# Designing a nanobody against a Rhabditida PH domain-containing protein

The target is a PH domain-containing protein from Rhabditida: MLVNGRGLAQLCTDESYEAKLSGTLFLLQDGRWRSLHGILKANLLFLFNQPENVGVEAPCIILILEDCYMELCDDNATKRPYSFEVILKTTGRRFTFAADNFKSLERWISSLTVASLEYITITKQSFLEQLSGDEKKI

The starting nanobody, numbered sequentially along its chain, is: QVQLQESGGGLVQPGGSLRLSCIASGRTLDDYSVGWFRQVPGKERTFVSGIILSLDLEYYVNSVKGRFTISRDRAKNTVYLQMNSLKPEDTAVYYCAAVPVDSDEQYWGQGTQVTVSS

A model of the two together, with the target as the first chain:
Amino acid sequence: MLVNGRGLAQLCTDESYEAKLSGTLFLLQDGRWRSLHGILKANLLFLFNQPENVGVEAPCIILILEDCYMELCDDNATKRPYSFEVILKTTGRRFTFAADNFKSLERWISSLTVASLEYITITKQSFLEQLSGDEKKI
Amino acid sequence: QVQLQESGGGLVQPGGSLRLSCIASGRTLDDYSVGWFRQVPGKERTFVSGIILSLDLEYYVNSVKGRFTISRDRAKNTVYLQMNSLKPEDTAVYYCAAVPVDSDEQYWGQGTQVTVSS
Repeated sequence: MLVNGRGLAQLCTDESYEAKLSGTLFLLQDGRWRSLHGILKANLLFLFNQPENVGVEAPCIILILEDCYMELCDDNATKRPYSFEVILKTTGRRFTFAADNFKSLERWISSLTVASLEYITITKQSFLEQLSGDEKKI
Repeated sequence: QVQLQESGGGLVQPGGSLRLSCIASGRTLDDYSVGWFRQVPGKERTFVSGIILSLDLEYYVNSVKGRFTISRDRAKNTVYLQMNSLKPEDTAVYYCAAVPVDSDEQYWGQGTQVTVSS
């Protein structure tokens, strides 16, 4: 989950990682909706106060997408359409987001789900490689 | 380049049922995420239910869960919204929308009126 964003912030500008998605994403925090600029790379969601902050300031939030899933929210409950929760299974943490239209909702949910699944796949692959015996001297 | 046509709206009493159809032409809906939206005059169009293509998952807002069912008939290139236990609050123009996974385009139908009145 998000901790100090400084140690991971360098990955946001790292040319080795292509962003899966970037764009506006709203976060429900302390009973209020924050308009943020999100950049999804690998299994990391970087959130900035504004798009102009990318590469200039550290992200205000970095979310590590591990084993997680999404649920759509009723706009009566969140007071905002196109809202959804990301639930991190390992910690039980919940994050309530909203998109600004149907296309954005579709892209964010799809990309976040793929990012979570790729993390599981990469972890499983690494574990299987360890089981095959690797006498690599590195 | 997909064209969408809604049908199946009408006047129904509270507690009644309607089935809306969204028939696509030009392209198969197999390549699109599809959603149903509704709009009351003077208000914004709001999401009701949808199918997210990449996840093959169906989504519903809480106010319609258990009452509405979205489904797809691939042979007819059609998405349905089965609406049961209708309430006066469900009165709106219902729109079908389709979004391809590989572009920012959104395609909309013309809408079909649903009126729930005693």

Every structure and every effect on binding described here is computed, not measured.

1. I52V/Y59S is a poorer predicted binder than the starting design, our first reference. Both edits shrink side chains in the binder's CDR2, where I52 lies against target E106 and Y59 against target L72. The mutant cannot be placed on the target with confidence. Lost packing is a reasonable guess, though either edit could be responsible.

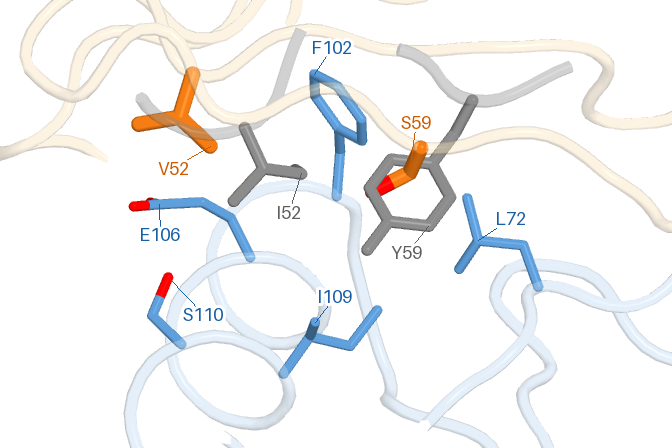
Close-up of I52V/Y59S with target L72, F102 and E106, showing old side chains in gray, new ones in orange and target residues in blue. Only one of the repeated predictions is pictured each time, with dashes for its possible hydrogen bonds; some don't hold up in repeat predictions, and the text doesn't count them.

2. G35K/V99I is predicted to be damaging. Binder G35, in CDR1, only grazes target F102, while V99, in CDR3, rests on the target helix at F102, K103 and E106. With no reliable pose for the mutant, I can only infer that a long, charged lysine, an extra methylene, or both fit badly against this helix.

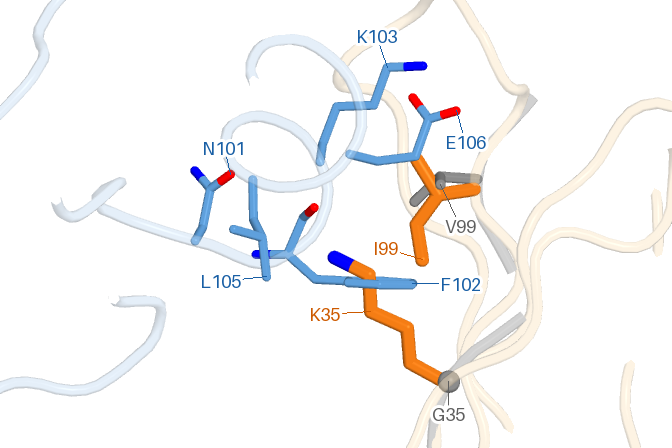
Close-up of G35K/V99I with target F102, K103 and E106.

3. With I52L/S54A, predicted binding is essentially unchanged. Binder L52 keeps the packing on target E106 and also reaches S110. Alanine at 54 gives up the serine's hydrogen bond to target S110, and binder L55 loses touch with target T113. Either the gain offsets the losses or that hydrogen bond is worth little. The starting design remains the reference.

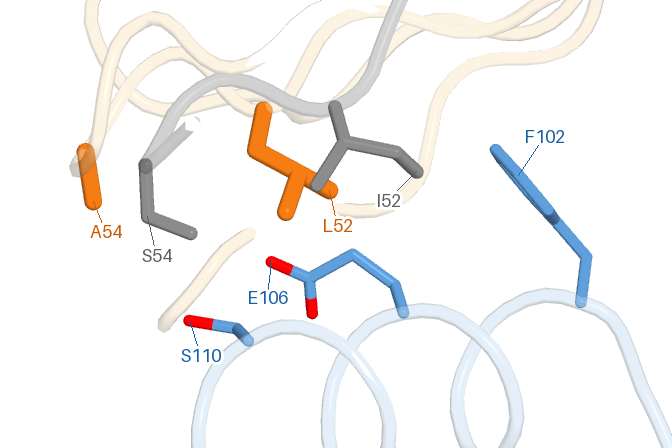
Close-up of I52L/S54A with target F102, E106 and S110.

4. S54V/Q106Y is a better predicted binder and becomes the reference. Binder V54 trades the hydrogen bond to target S110 for packing on I109, S110 and T113, a stretch of helix that offers carbon surface to a small branched side chain. In CDR3, Y106 lies against target K103 as the glutamine did, and a ring is a good partner for a lysine's aliphatic stem. The pose also shifts: binder I52 picks up target L72, F102 and L105, while in the framework F37 leaves target Y82 and F102, and F47 leaves L72. The gain belongs to the pair of edits and the new fit together.

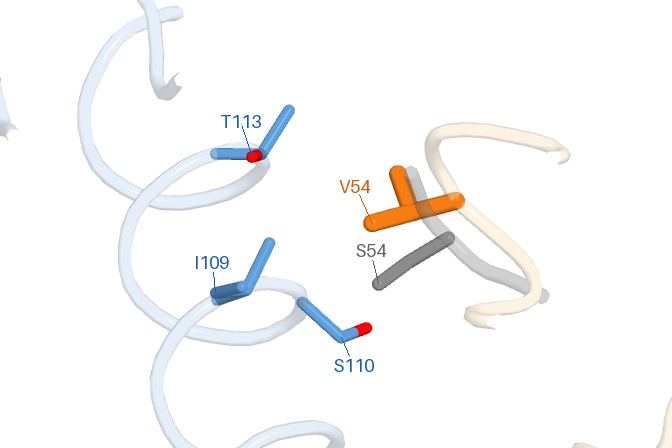
Close-up of S54V with target I109, S110 and T113.

5. V101P/D102G is predicted to be advantageous, and both CDR3 edits are carried into the reference. The contacts say little about why. Binder V101 only brushes target E106, R107 and S110, and the proline has no consistent partner. Binder D102 has none either, and the glycine just skims target R107. Proline followed by glycine often favors a tight turn, so the benefit may lie in the loop's shape.

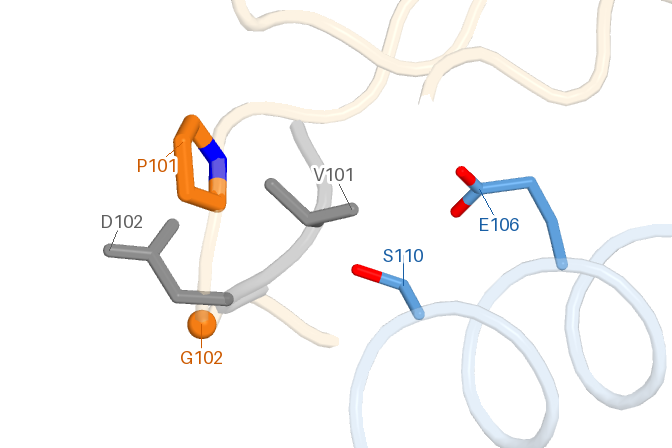
Close-up of V101P/D102G with target E106 and S110.

6. For L53K/Y59L, predicted binding is much weaker, and no dependable pose emerges. In the current reference, binder Y59 does far more than it did at the start. It packs against target D75, Y82, F102 and L105, and hydrogen-bonds to D75 and to the backbone of Y82. Leucine is shorter and cannot supply those bonds. Binder L53 hydrogen-bonds to target E106 through backbone, which lysine could in principle preserve, so I suspect position 59 more, without being able to separate the two.

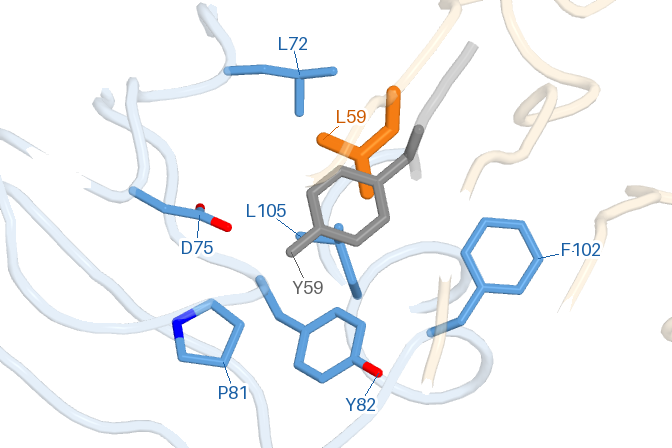
Close-up of Y59L with target D75, Y82, F102 and L105.

7. L55Y/G102R is a much poorer predicted binder. Binder L55 packs on target I109, and binder G102 sits at the edge of target R107. The mutant's placement is too uncertain to read. Tyrosine may be too bulky at 55, while arginine at 102 removes glycine's backbone freedom and could bring like charges together.

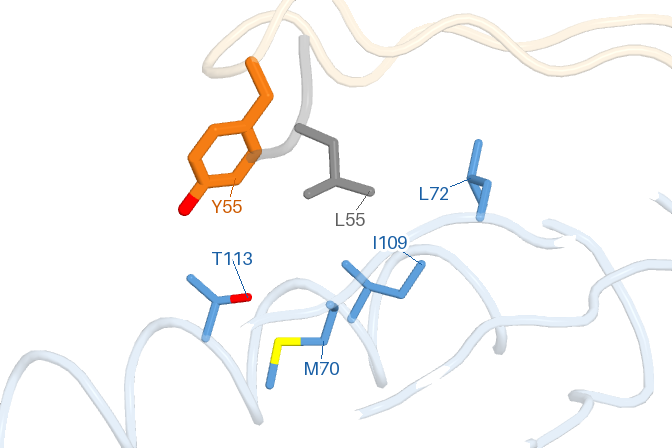
Close-up of L55Y with target M70, L72, I109 and T113.

8. Y59M/G102D is predicted to be very damaging. This mutant docks in a different pose, with binder M59 on target L72 and I109, away from the tyrosine's partners D75 and Y82. The restored aspartate at binder 102 makes no lasting contact. Methionine evidently finds hydrophobic surface but cannot reproduce the tyrosine's hydrogen bonds, and losing the glycine may add to the cost.

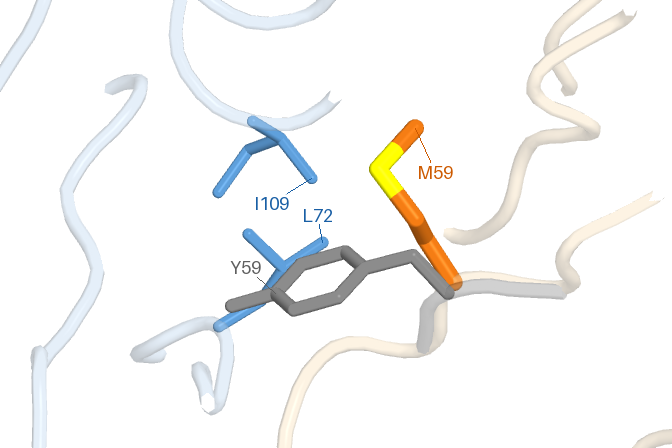
Close-up of Y59M with target L72 and I109.

9. G50D/Y106R makes predicted binding far weaker and leaves the pose unresolved. Binder G50, in CDR2, lies just within reach of target F102, so aspartate would press a charge toward a hydrophobic ring. Arginine at binder 106 replaces the ring lying on target K103 with another positive charge. Either could explain the result.

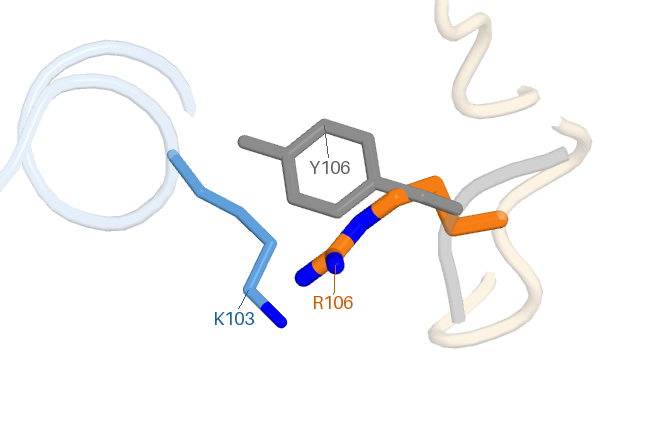
Close-up of Y106R with target K103.

10. Y59K is a far poorer predicted binder. As a lone edit, it shows that changing this tyrosine can be enough to lose a well-defined pose. One might expect lysine to pair with target D75, but it has no ring to set against target Y82, F102 and L105. I infer that a complementary charge cannot replace the tyrosine's combination of shape and hydrogen bonding.

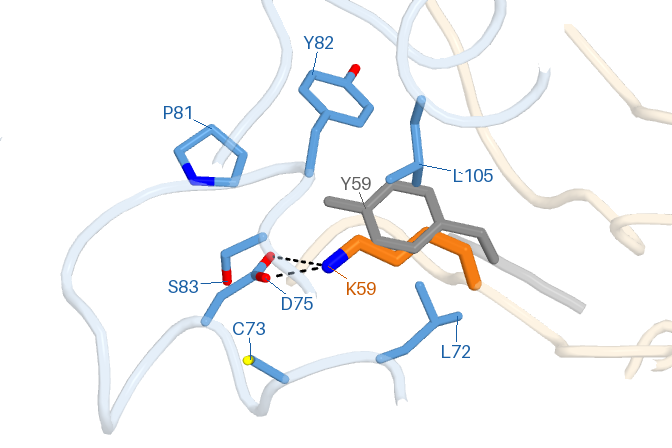
Close-up of Y59K with target D75, Y82 and L105.

11. G50R/Y59W is predicted to be severely damaging, with no trustworthy pose. Tryptophan keeps binder 59 aromatic, but it is wider, and its donor sits in a different place from the hydroxyl that can reach target D75 and the Y82 backbone. Arginine at binder 50 adds bulk and charge beside target F102, so the tryptophan cannot be judged alone.

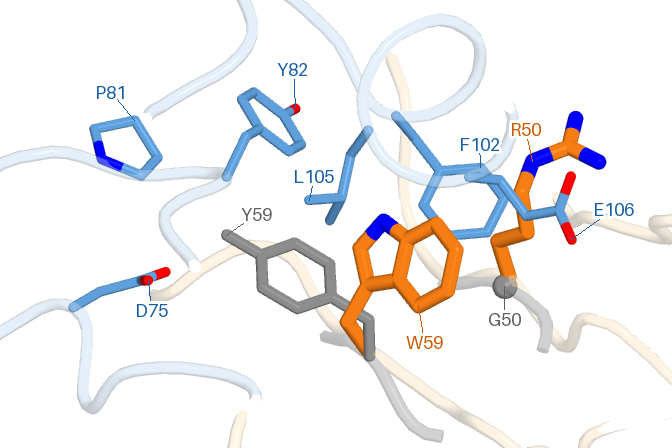
Close-up of G50R/Y59W with target D75, Y82 and F102.

12. With G50A/Y59F, predicted binding is again much weaker and the placement uncertain. These are very small changes: binder 50 gains a methyl near target F102, and binder 59 loses only its hydroxyl. The result suggests that the hydrogen bonds to target D75 and Y82 are crucial, that position 50 has no room for a side chain, or both.

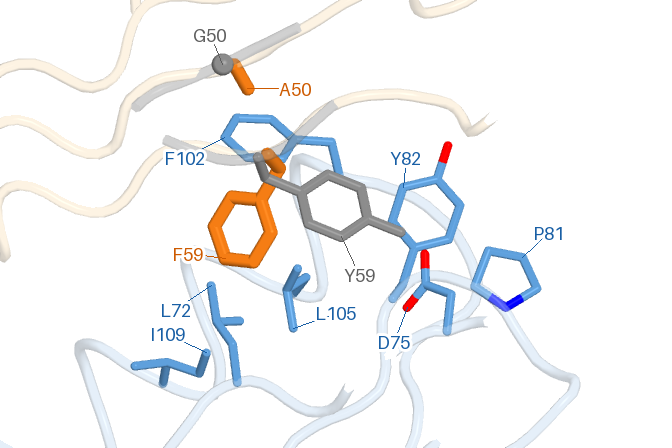
Close-up of G50A/Y59F with target D75, Y82, F102 and L105.

13. I52V/Y59N is a much poorer predicted binder, and finds no convincing position on the target. In the reference, binder I52 sits among target L72, F102, L105, E106 and I109, and valine would fill that space less well. Asparagine at binder 59 can form hydrogen bonds, but is probably too short to reach target D75 and Y82 while covering the hydrophobic surface nearby.

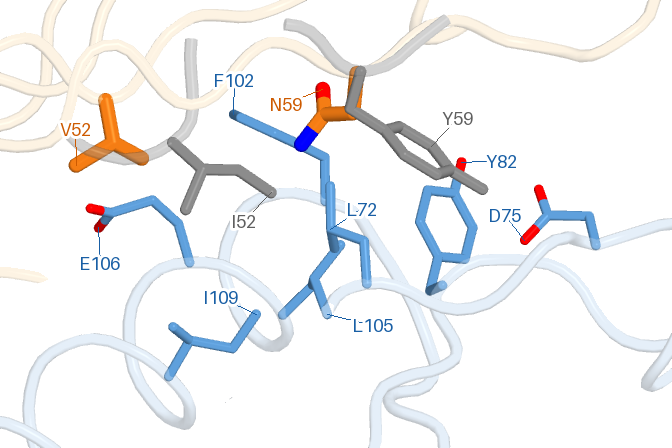
Close-up of I52V/Y59N with target L72, D75, Y82, F102 and L105.

14. I52V/Y59H is predicted to be highly damaging, and its pose is likewise undetermined. Histidine offers both a ring and hydrogen bonding, but lacks tyrosine's reach toward target D75 and Y82. Since I52V only ever appears alongside a replacement of binder Y59, its own cost is unknown.

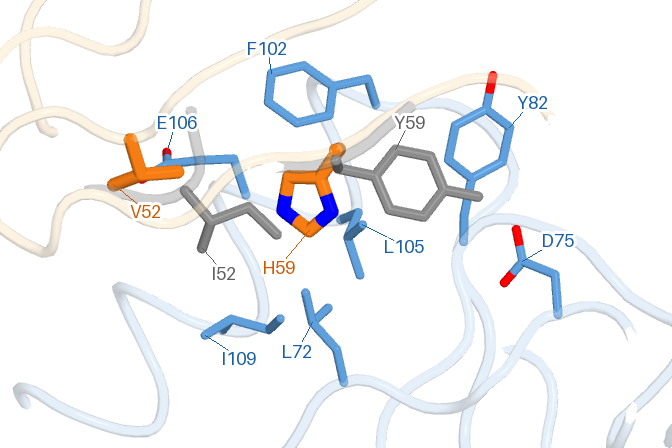
Close-up of I52V/Y59H with target D75, Y82, L105 and I109.

15. E58I is a far better predicted binder and becomes the reference. Glutamate and isoleucine alike only graze target L72, so direct contact does not explain the gain. The changes are elsewhere in the binder: L57 gains packing on target I109 as V54 and L55 lose it, Y59 gains target L72 and lets go of F102, and G102 forms a backbone hydrogen bond to target E106. A β-branched, uncharged residue may steady the CDR2 strand and seat its neighbors better.

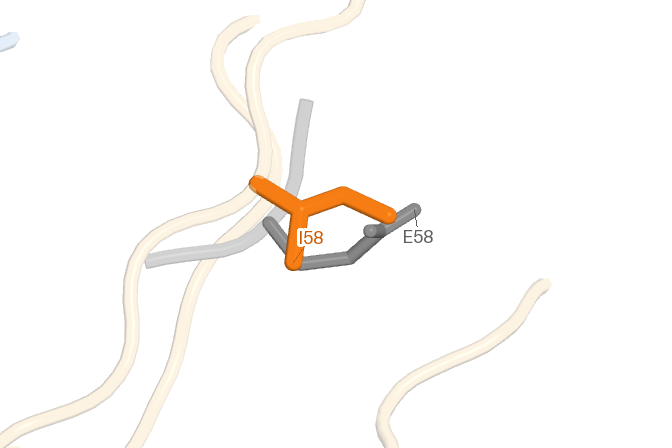
Close-up of E58I, with no target residue near enough to be drawn.

The best design overall carries S54V/E58I/V101P/D102G/Q106Y. It has a confidently modelled interface and is a far better predicted binder than the starting nanobody.

Its sequence is: QVQLQESGGGLVQPGGSLRLSCIASGRTLDDYSVGWFRQVPGKERTFVSGIILVLDLIYYVNSVKGRFTISRDRAKNTVYLQMNSLKPEDTAVYYCAAVPPGSDEYYWGQGTQVTVSS

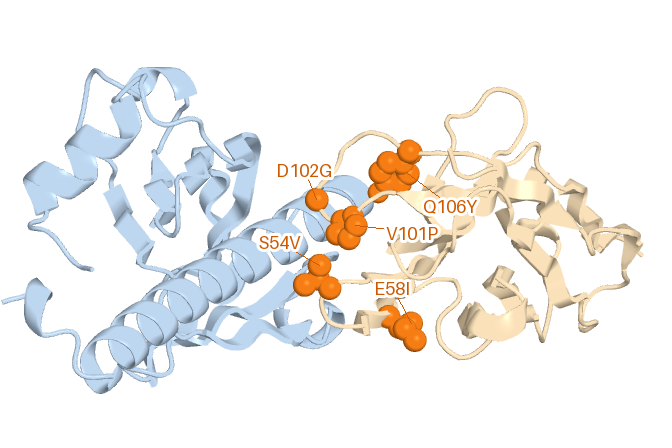
The whole final complex, with the target in pale blue, the binder in pale orange and the side chains that differ from the start as orange spheres.

The predictions favor a binder that covers the target helix from F102 to T113, together with neighboring L72, D75 and Y82. The clearest preference is for tyrosine at binder 59, packing among target L72, D75, Y82 and L105 and hydrogen-bonding to D75 and the Y82 backbone. Around it they favor hydrophobic side chains: I52 on target F102, L105, E106 and I109, V54 on S110 and T113, L57 on L72 and I109, and F47 on Y82 and F102. Isoleucine at binder 58 is strongly preferred to glutamate, apparently for an indirect reason.

The charged side of the helix is met by binder S33, which hydrogen-bonds to target E106, and binder D104, which forms a salt bridge with target R107, though neither is varied here. Binder Y106 lies on target K103, and the P101–G102 pair presents glycine backbone to target E106 and R107.

Above all, the predictions argue against replacing binder Y59. They also caution against adding side chains at binder G35 and G50 near target F102, replacing binder G102, and putting arginine opposite target K103, although each of those warnings rests on mutants with more than one edit.